Mutational analysis of a nanobody modelled against a MarR family regulator

The target is a MarR family EPS-associated transcriptional regulator from Betaproteobacteria, or possibly one domain of it: MAYCVQSLNAGAALDSISAEETHLRVLRLIEVNPEMSQRELAEALGVSLGKTNYCLKALLDRGLIKVQNFRNSKNKAAYAYYLTPEGMRRKAGLTAGFLKRKIAEYQLLKREIELLKAEAGRMTDTET

The starting binder is a nanobody of 117 residues: QVQLVESGGGLVQAGGSLRLSCAASGIIFSNSIMAWYRQDPGKQRALVARILPLGTTNYDDSVKGRFTISRDNAKNTVHLQMNSLKPEDTAVYYCNAIDLEFIKAYWGQGTQVTVSS

Backbone model:
Amino acid sequence: MAYCVQSLNAGAALDSISAEETHLRVLRLIEVNPEMSQRELAEALGVSLGKTNYCLKALLDRGLIKVQNFRNSKNKAAYAYYLTPEGMRRKAGLTAGFLKRKIAEYQLLKREIELLKAEAGRMTDTET
Amino acid sequence: QVQLVESGGGLVQAGGSLRLSCAASGIIFSNSIMAWYRQDPGKQRALVARILPLGTTNYDDSVKGRFTISRDNAKNTVHLQMNSLKPEDTAVYYCNAIDLEFIKAYWGQGTQVTVSS
């Protein structure tokens, strides 16, 4: 199951948007701290270790991330995830789409605040 | 705006202890990864300890058993208890936060720790 590219909610349109947000969150998290373990990524994303592994494998298979193996100062194997150039391009595209959705959410929130201000103003006038 | 303010640095003799504190504002602290990094002169910043929102910790091998990271979500602070200090622990220590709502990293200005032999 391509868990990384999908976070199911109700409806196909909502599922597609949620999956893109989850994809963007994973790419951002790898970008800001490429040395996170799979366990740390799972906890940060709020998903199981198994689902995190499927997500990372899907991103690797798509060429959006790479793993770099190296030995640390104690000569132990260590792993880090990095965005590829294709991963950076995908992140930019997802960011643009996410920005458009957040602007729409802001406009809705702005209208709700205006309605609440009007209600609070009527209550203040009544009490005075 | 995000602000991370470190305190508790200073001069201490080898074998001594210090407790670093970092006060955070402008983030959802309870949903942030908090960490301490240190930077030796002429080197890159290196992770010392990290604590995730649910309390999972990760330590650099060189400090395991000597340093303890902890967080206080009620006071929006993260702490680094540093025991059995060695001269090689001398560095500028930086508080780091990753806000998991926006997945953005923030840094404090650093606090100097100097361990004399």

Numbering runs sequentially along each chain, without an antibody scheme. The site comprises the target's helical residues R25, R28, L29, V32, R39, E40, E43, A44 and L45, with N33, M36 and K74 in loops and K76 in a strand. The binder's CDR2 faces the acidic E40 and E43, while CDR3 lies against the stretch from R25 to V32 and reaches A44. Nothing here is measured: all structures and effects on binding are computed predictions. Each step mutates the best design so far, called the parent, and is compared with it.

With P53Q in place, predicted binding rises. The binder's P53, in CDR2, has no persistent contact, whereas glutamine rests against the target's E43 and hydrogen-bonds to its backbone. Proline has no hydrogen to donate, so the new bond plausibly explains the gain, although framework D61 loses its packing against the target's K74. This variant becomes the parent.

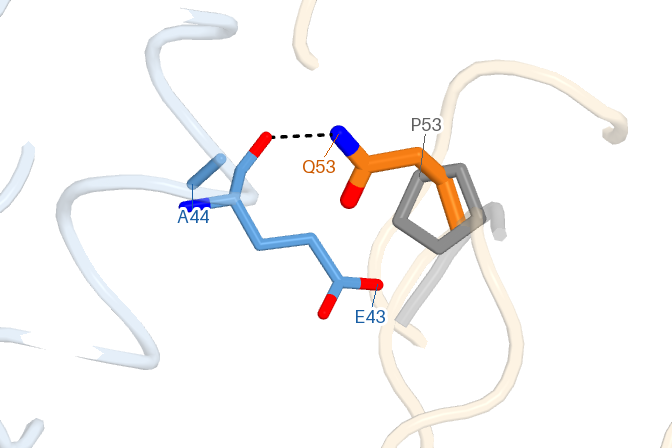
P53Q near the target's E43 and A44, with the old side chain gray, the new one orange and target residues blue. Only one of the repeated predictions is pictured each time, with dashes for its possible hydrogen bonds; the discussion ignores those that don't recur across predictions.

Applied to this parent, Q53Y/L54Q/I103F is predicted to be severely detrimental. In the parent, Q53 and L54 both hydrogen-bond with the target's E43, and I103 in CDR3 lies across R25, R28 and L29. The variant cannot be placed reliably on the target, so there are no new contacts to interpret and no single mutation to blame.

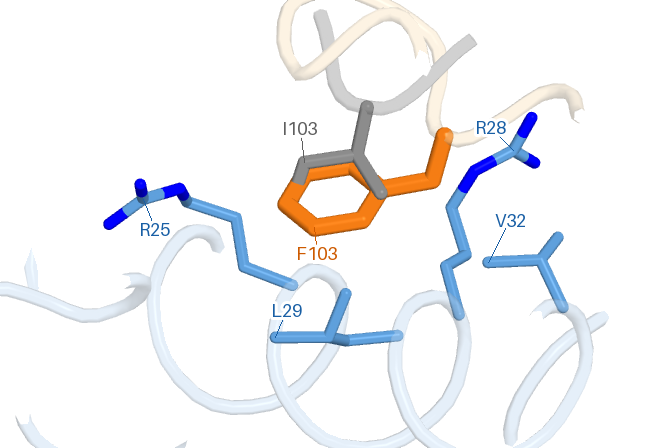
I103F beside the target's R25, R28, L29 and V32.

The L54E/L100F/F102I variant is expected to bind far more weakly than the parent. It replaces L54, beside the target's E43, along with L100, whose backbone bonds to R25, and F102, which grazes R28. A glutamate near E43 could be repelled, but the modelled complex is too uncertain to show a cause.

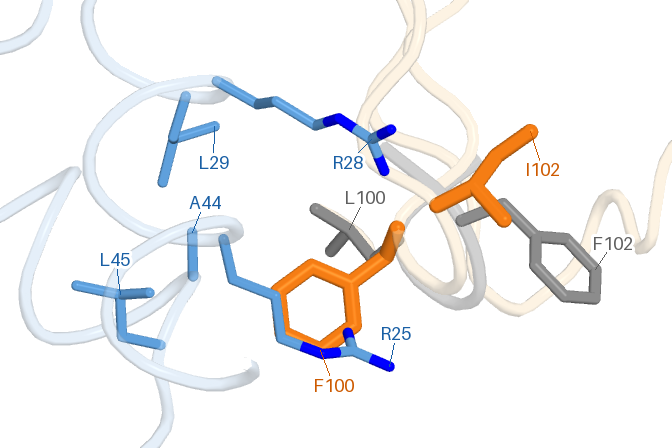
L100F and F102I with the target's R25, R28, L29, A44 and L45.

For I98P, the prediction is essentially no change. Proline gives up this CDR3 position's contacts with the target's V32 and N33. Elsewhere, the binder's R50 trades its salt bridge with E40 for contact with M36, I33 reaches A44, and the Q53 hydrogen bond moves from E43 to A44. These shifts may offset the loss, and the parent is retained.

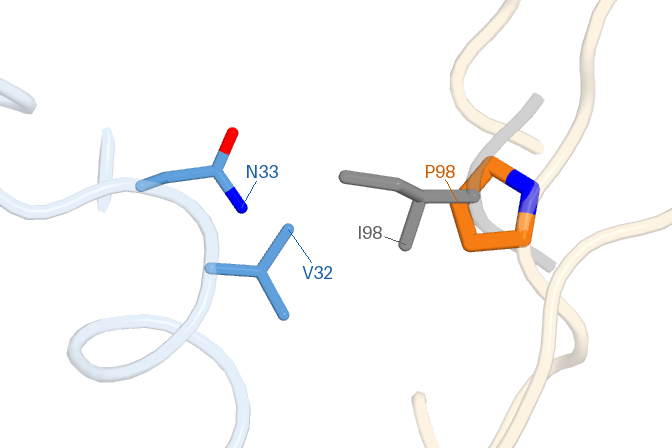
I98P next to the target's V32 and N33.

In a word, the forecast for L52F/T56Y/N58V is better. In CDR2, F52 keeps leucine's contacts with the target's E40 and E43 and extends to A44. Y56 exchanges threonine's hydrogen bond to E43 for packing against R39 and E43, and V58 leans on E40 where asparagine formed a hydrogen bond. Framework Y37 gains a hydrogen bond to the target's N33, as R50 loses its own and L54 loses that to E43. Charged side chains have nonpolar stems, and covering these may be worth more than exposed hydrogen bonds. All three mutations are carried forward.

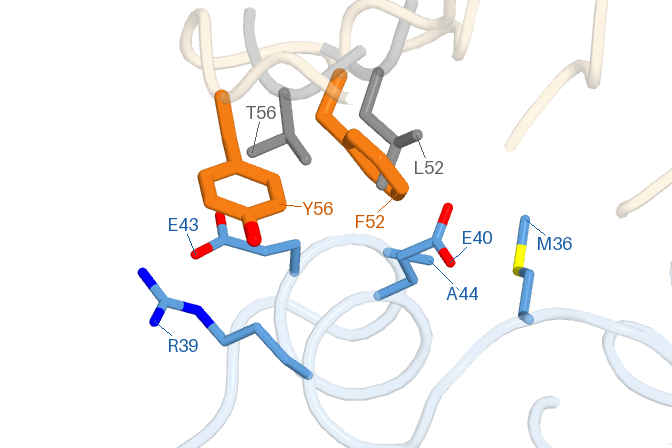
L52F and T56Y with the target's M36, R39, E40, E43 and A44.

With Y56T/F102M/I103V in place, modelled binding falls. T56 recovers the hydrogen bond to the target's E43 but leaves R39, and the shorter V103 keeps R28 and L29 but no longer reaches R25. M102, like phenylalanine, only brushes R28. Reduced coverage of the arginines is a plausible cause.

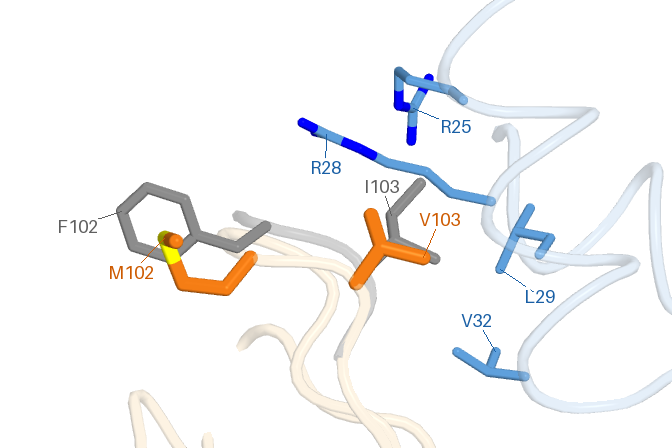
I103V and F102M near the target's R25, R28, L29 and V32.

Applied to the same parent, I28T/I33V/L100M is predicted to be beneficial. In CDR1, position 28 stays clear of the target, and V33 touches A44 as isoleucine did. The conspicuous change is in CDR3, where L100 offered a backbone hydrogen bond to R25 and M100 instead settles against L29, A44 and L45. The binder's I98 also gains L29 and R50 gains M36, while Q53 loses its bond to E43. Flexible, unbranched methionine may suit this hydrophobic patch, though its contribution is not isolated. The variant becomes the parent.

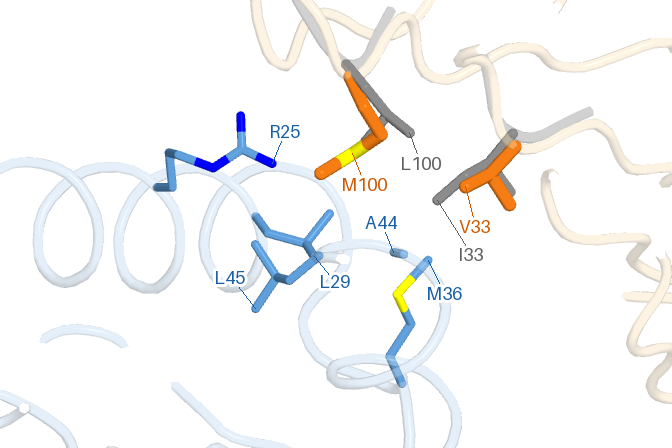
L100M and I33V with the target's R25, L29, M36, A44 and L45.

The I98Y variant is expected to bind more weakly than this parent. Tyrosine meets the target's L29 and V32, as isoleucine does, and the binder's R50 gains a salt bridge to E35. However, Y37 loses its hydrogen bond to N33 and I103 loses L29, suggesting that the ring displaces its neighbours.

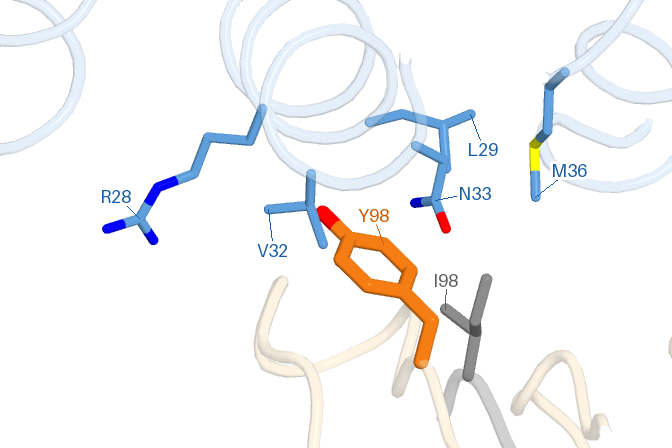
I98Y among the target's R28, L29, V32, N33 and M36.

For Y56E/V58Y/I103A, the prediction is a loss. E56 retains only the target's E43, a like charge, Y58 scarcely meets E40, and A103 keeps R28 without R25 or L29. Contact thins in both CDR2 and CDR3, and either may be responsible.

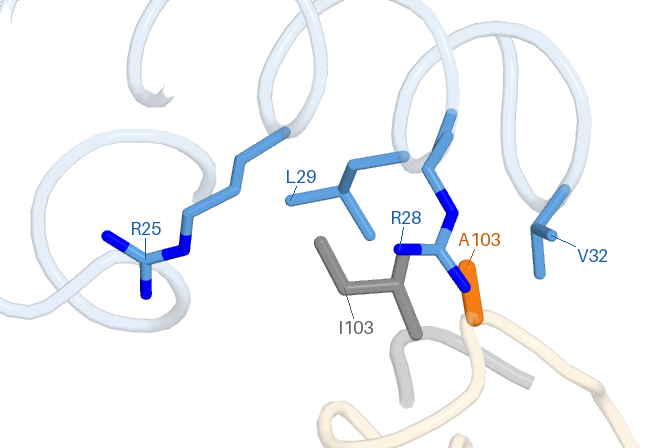
I103A facing the target's R25, R28, L29 and V32.

The computed verdict on V33I/Y56E/I103E is, in a word, worse. I33 still touches the target's A44, and E56 again abandons R39. E103 forms salt bridges with R25 and R28 but gives up L29, while the binder's M100 loses L45. Charge pairing evidently does not rescue this combination, perhaps because exposed salt bridges repay little of the lost nonpolar contact.

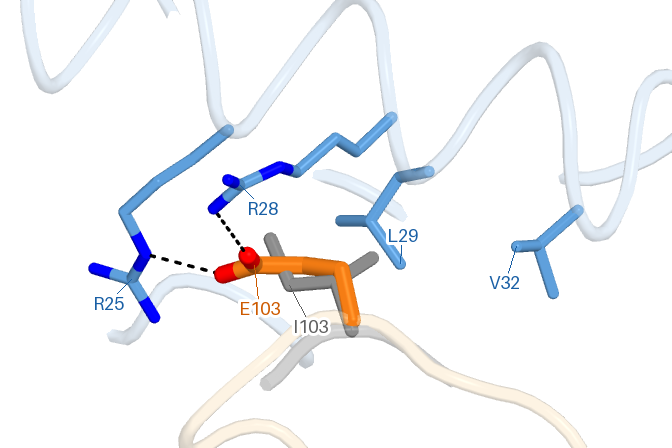
I103E with the target's R25, R28, L29 and V32.

With V33Y/Y56L/I103V in place, predicted binding falls. Y33 adds the target's L29 and M36 to A44 and hydrogen-bonds to N33, while L56 and V103 keep their predecessors' partners. F52 gains M36, but R50 loses it and I98 loses L29. The contacts do not readily explain the decline.

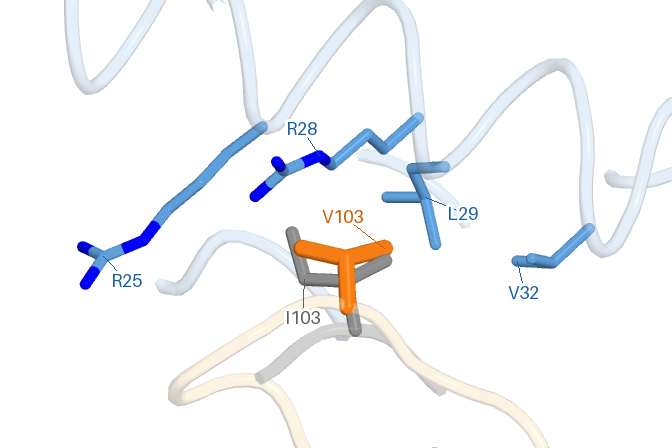
I103V alongside the target's R25, R28, L29 and V32.

Applied alone, I103F is predicted to be about neutral. Phenylalanine spans the target's R25, R28 and L29 as isoleucine does, although the binder's Y37 loses its bond to N33 and I98 loses L29. The ring appears tolerated here, which hints that it was not the sole trouble in Q53Y/L54Q/I103F. The parent keeps isoleucine.

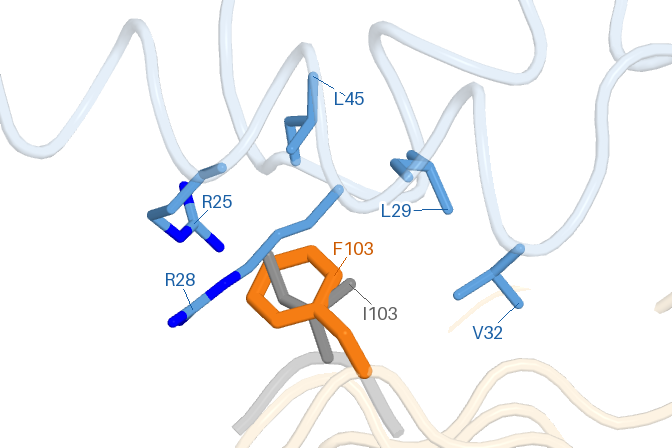
I103F with the target's R25, R28, L29, V32 and L45.

The F52L/Y56T/M100L variant, which restores three starting residues, is expected to bind more weakly than the parent. L52 loses the target's A44, T56 loses R39, and L100 keeps A44 but loses L29 and L45. Hydrogen bonds return from T56 and Q53 to E43 and from the L100 backbone to R25, yet apparently fail to compensate for the lost packing.

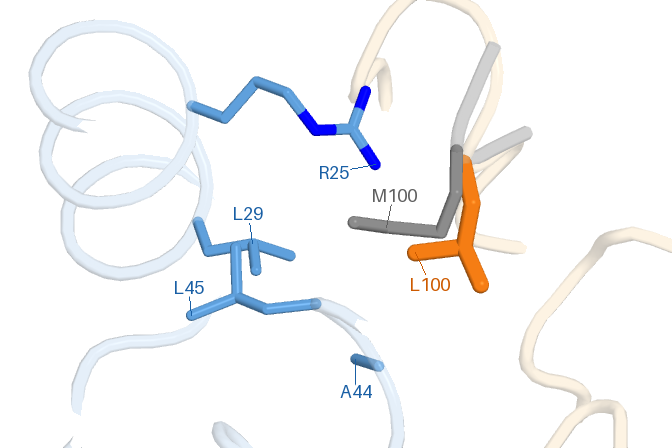
M100L near the target's R25, L29, A44 and L45.

For Q53F, the prediction is a loss. In the parent, glutamine hydrogen-bonds to the backbone of the target's A44, whereas phenylalanine merely rests against that residue. Together with P53Q, this suggests that the position benefits from a side chain able to bond to the target's backbone.

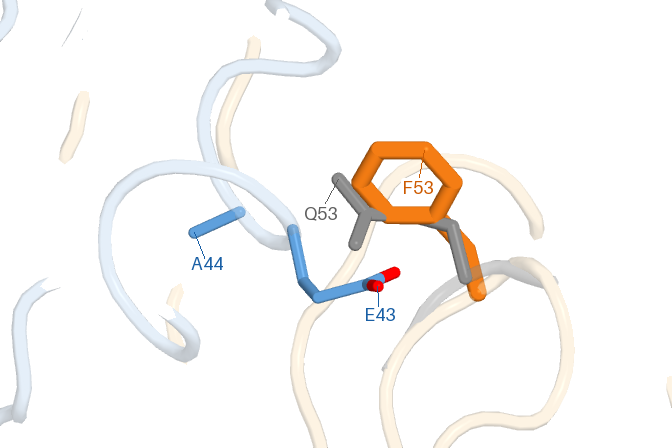
Q53F beside the target's E43 and A44.

The forecast for F52I/Y56N/A105F is, in short, much worse. It removes the rings covering the target's R39, E40, E43 and A44, and adds bulk in CDR3 where A105 just skims V32. No trustworthy complex emerges, so the cause remains unresolved.

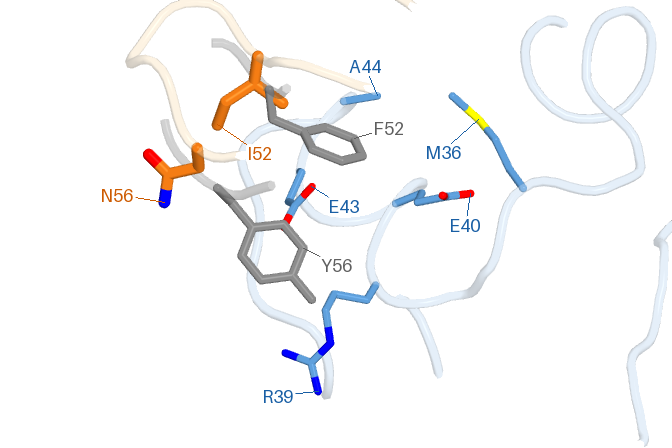
F52I and Y56N with the target's M36, R39, E40, E43 and A44.

The best design overall carries I28T/I33V/L52F/P53Q/T56Y/N58V/L100M. It has a confidently modelled interface and is predicted to bind far better than the starting nanobody: QVQLVESGGGLVQAGGSLRLSCAASGITFSNSVMAWYRQDPGKQRALVARIFQLGYTVYDDSVKGRFTISRDNAKNTVHLQMNSLKPEDTAVYYCNAIDMEFIKAYWGQGTQVTVSS

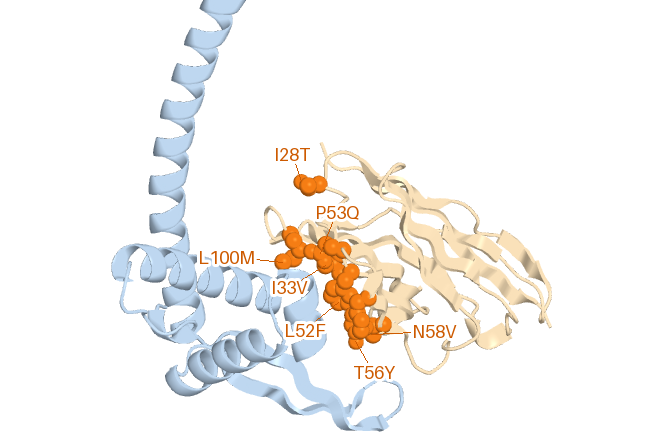
The final complex, with the target pale blue, the binder pale orange and side chains that differ from the start as orange spheres.

Against this target, the predictions favor broad nonpolar coverage with selected polar anchors. In CDR2, they favor aromatic residues at 52 and 56 and valine at 58, covering the target's R39, E40, E43 and A44, with glutamine at 53 bonding to the backbone. In CDR3, they favor methionine at 100 against L29, A44 and L45, isoleucine at 98 against L29 and V32, and isoleucine or phenylalanine at 103 across R25, R28 and L29. The binder's V33 supports this arrangement at A44, as do Y37 at N33, R50 at M36 and E40, and D61 at K74. The predictions disfavor phenylalanine at 53 and tyrosine at 98, each tested alone. Less certainly, because these changes appear only in combinations, they also disfavor smaller or acidic residues at 56 and 103, even where a hydrogen bond or salt bridge is gained.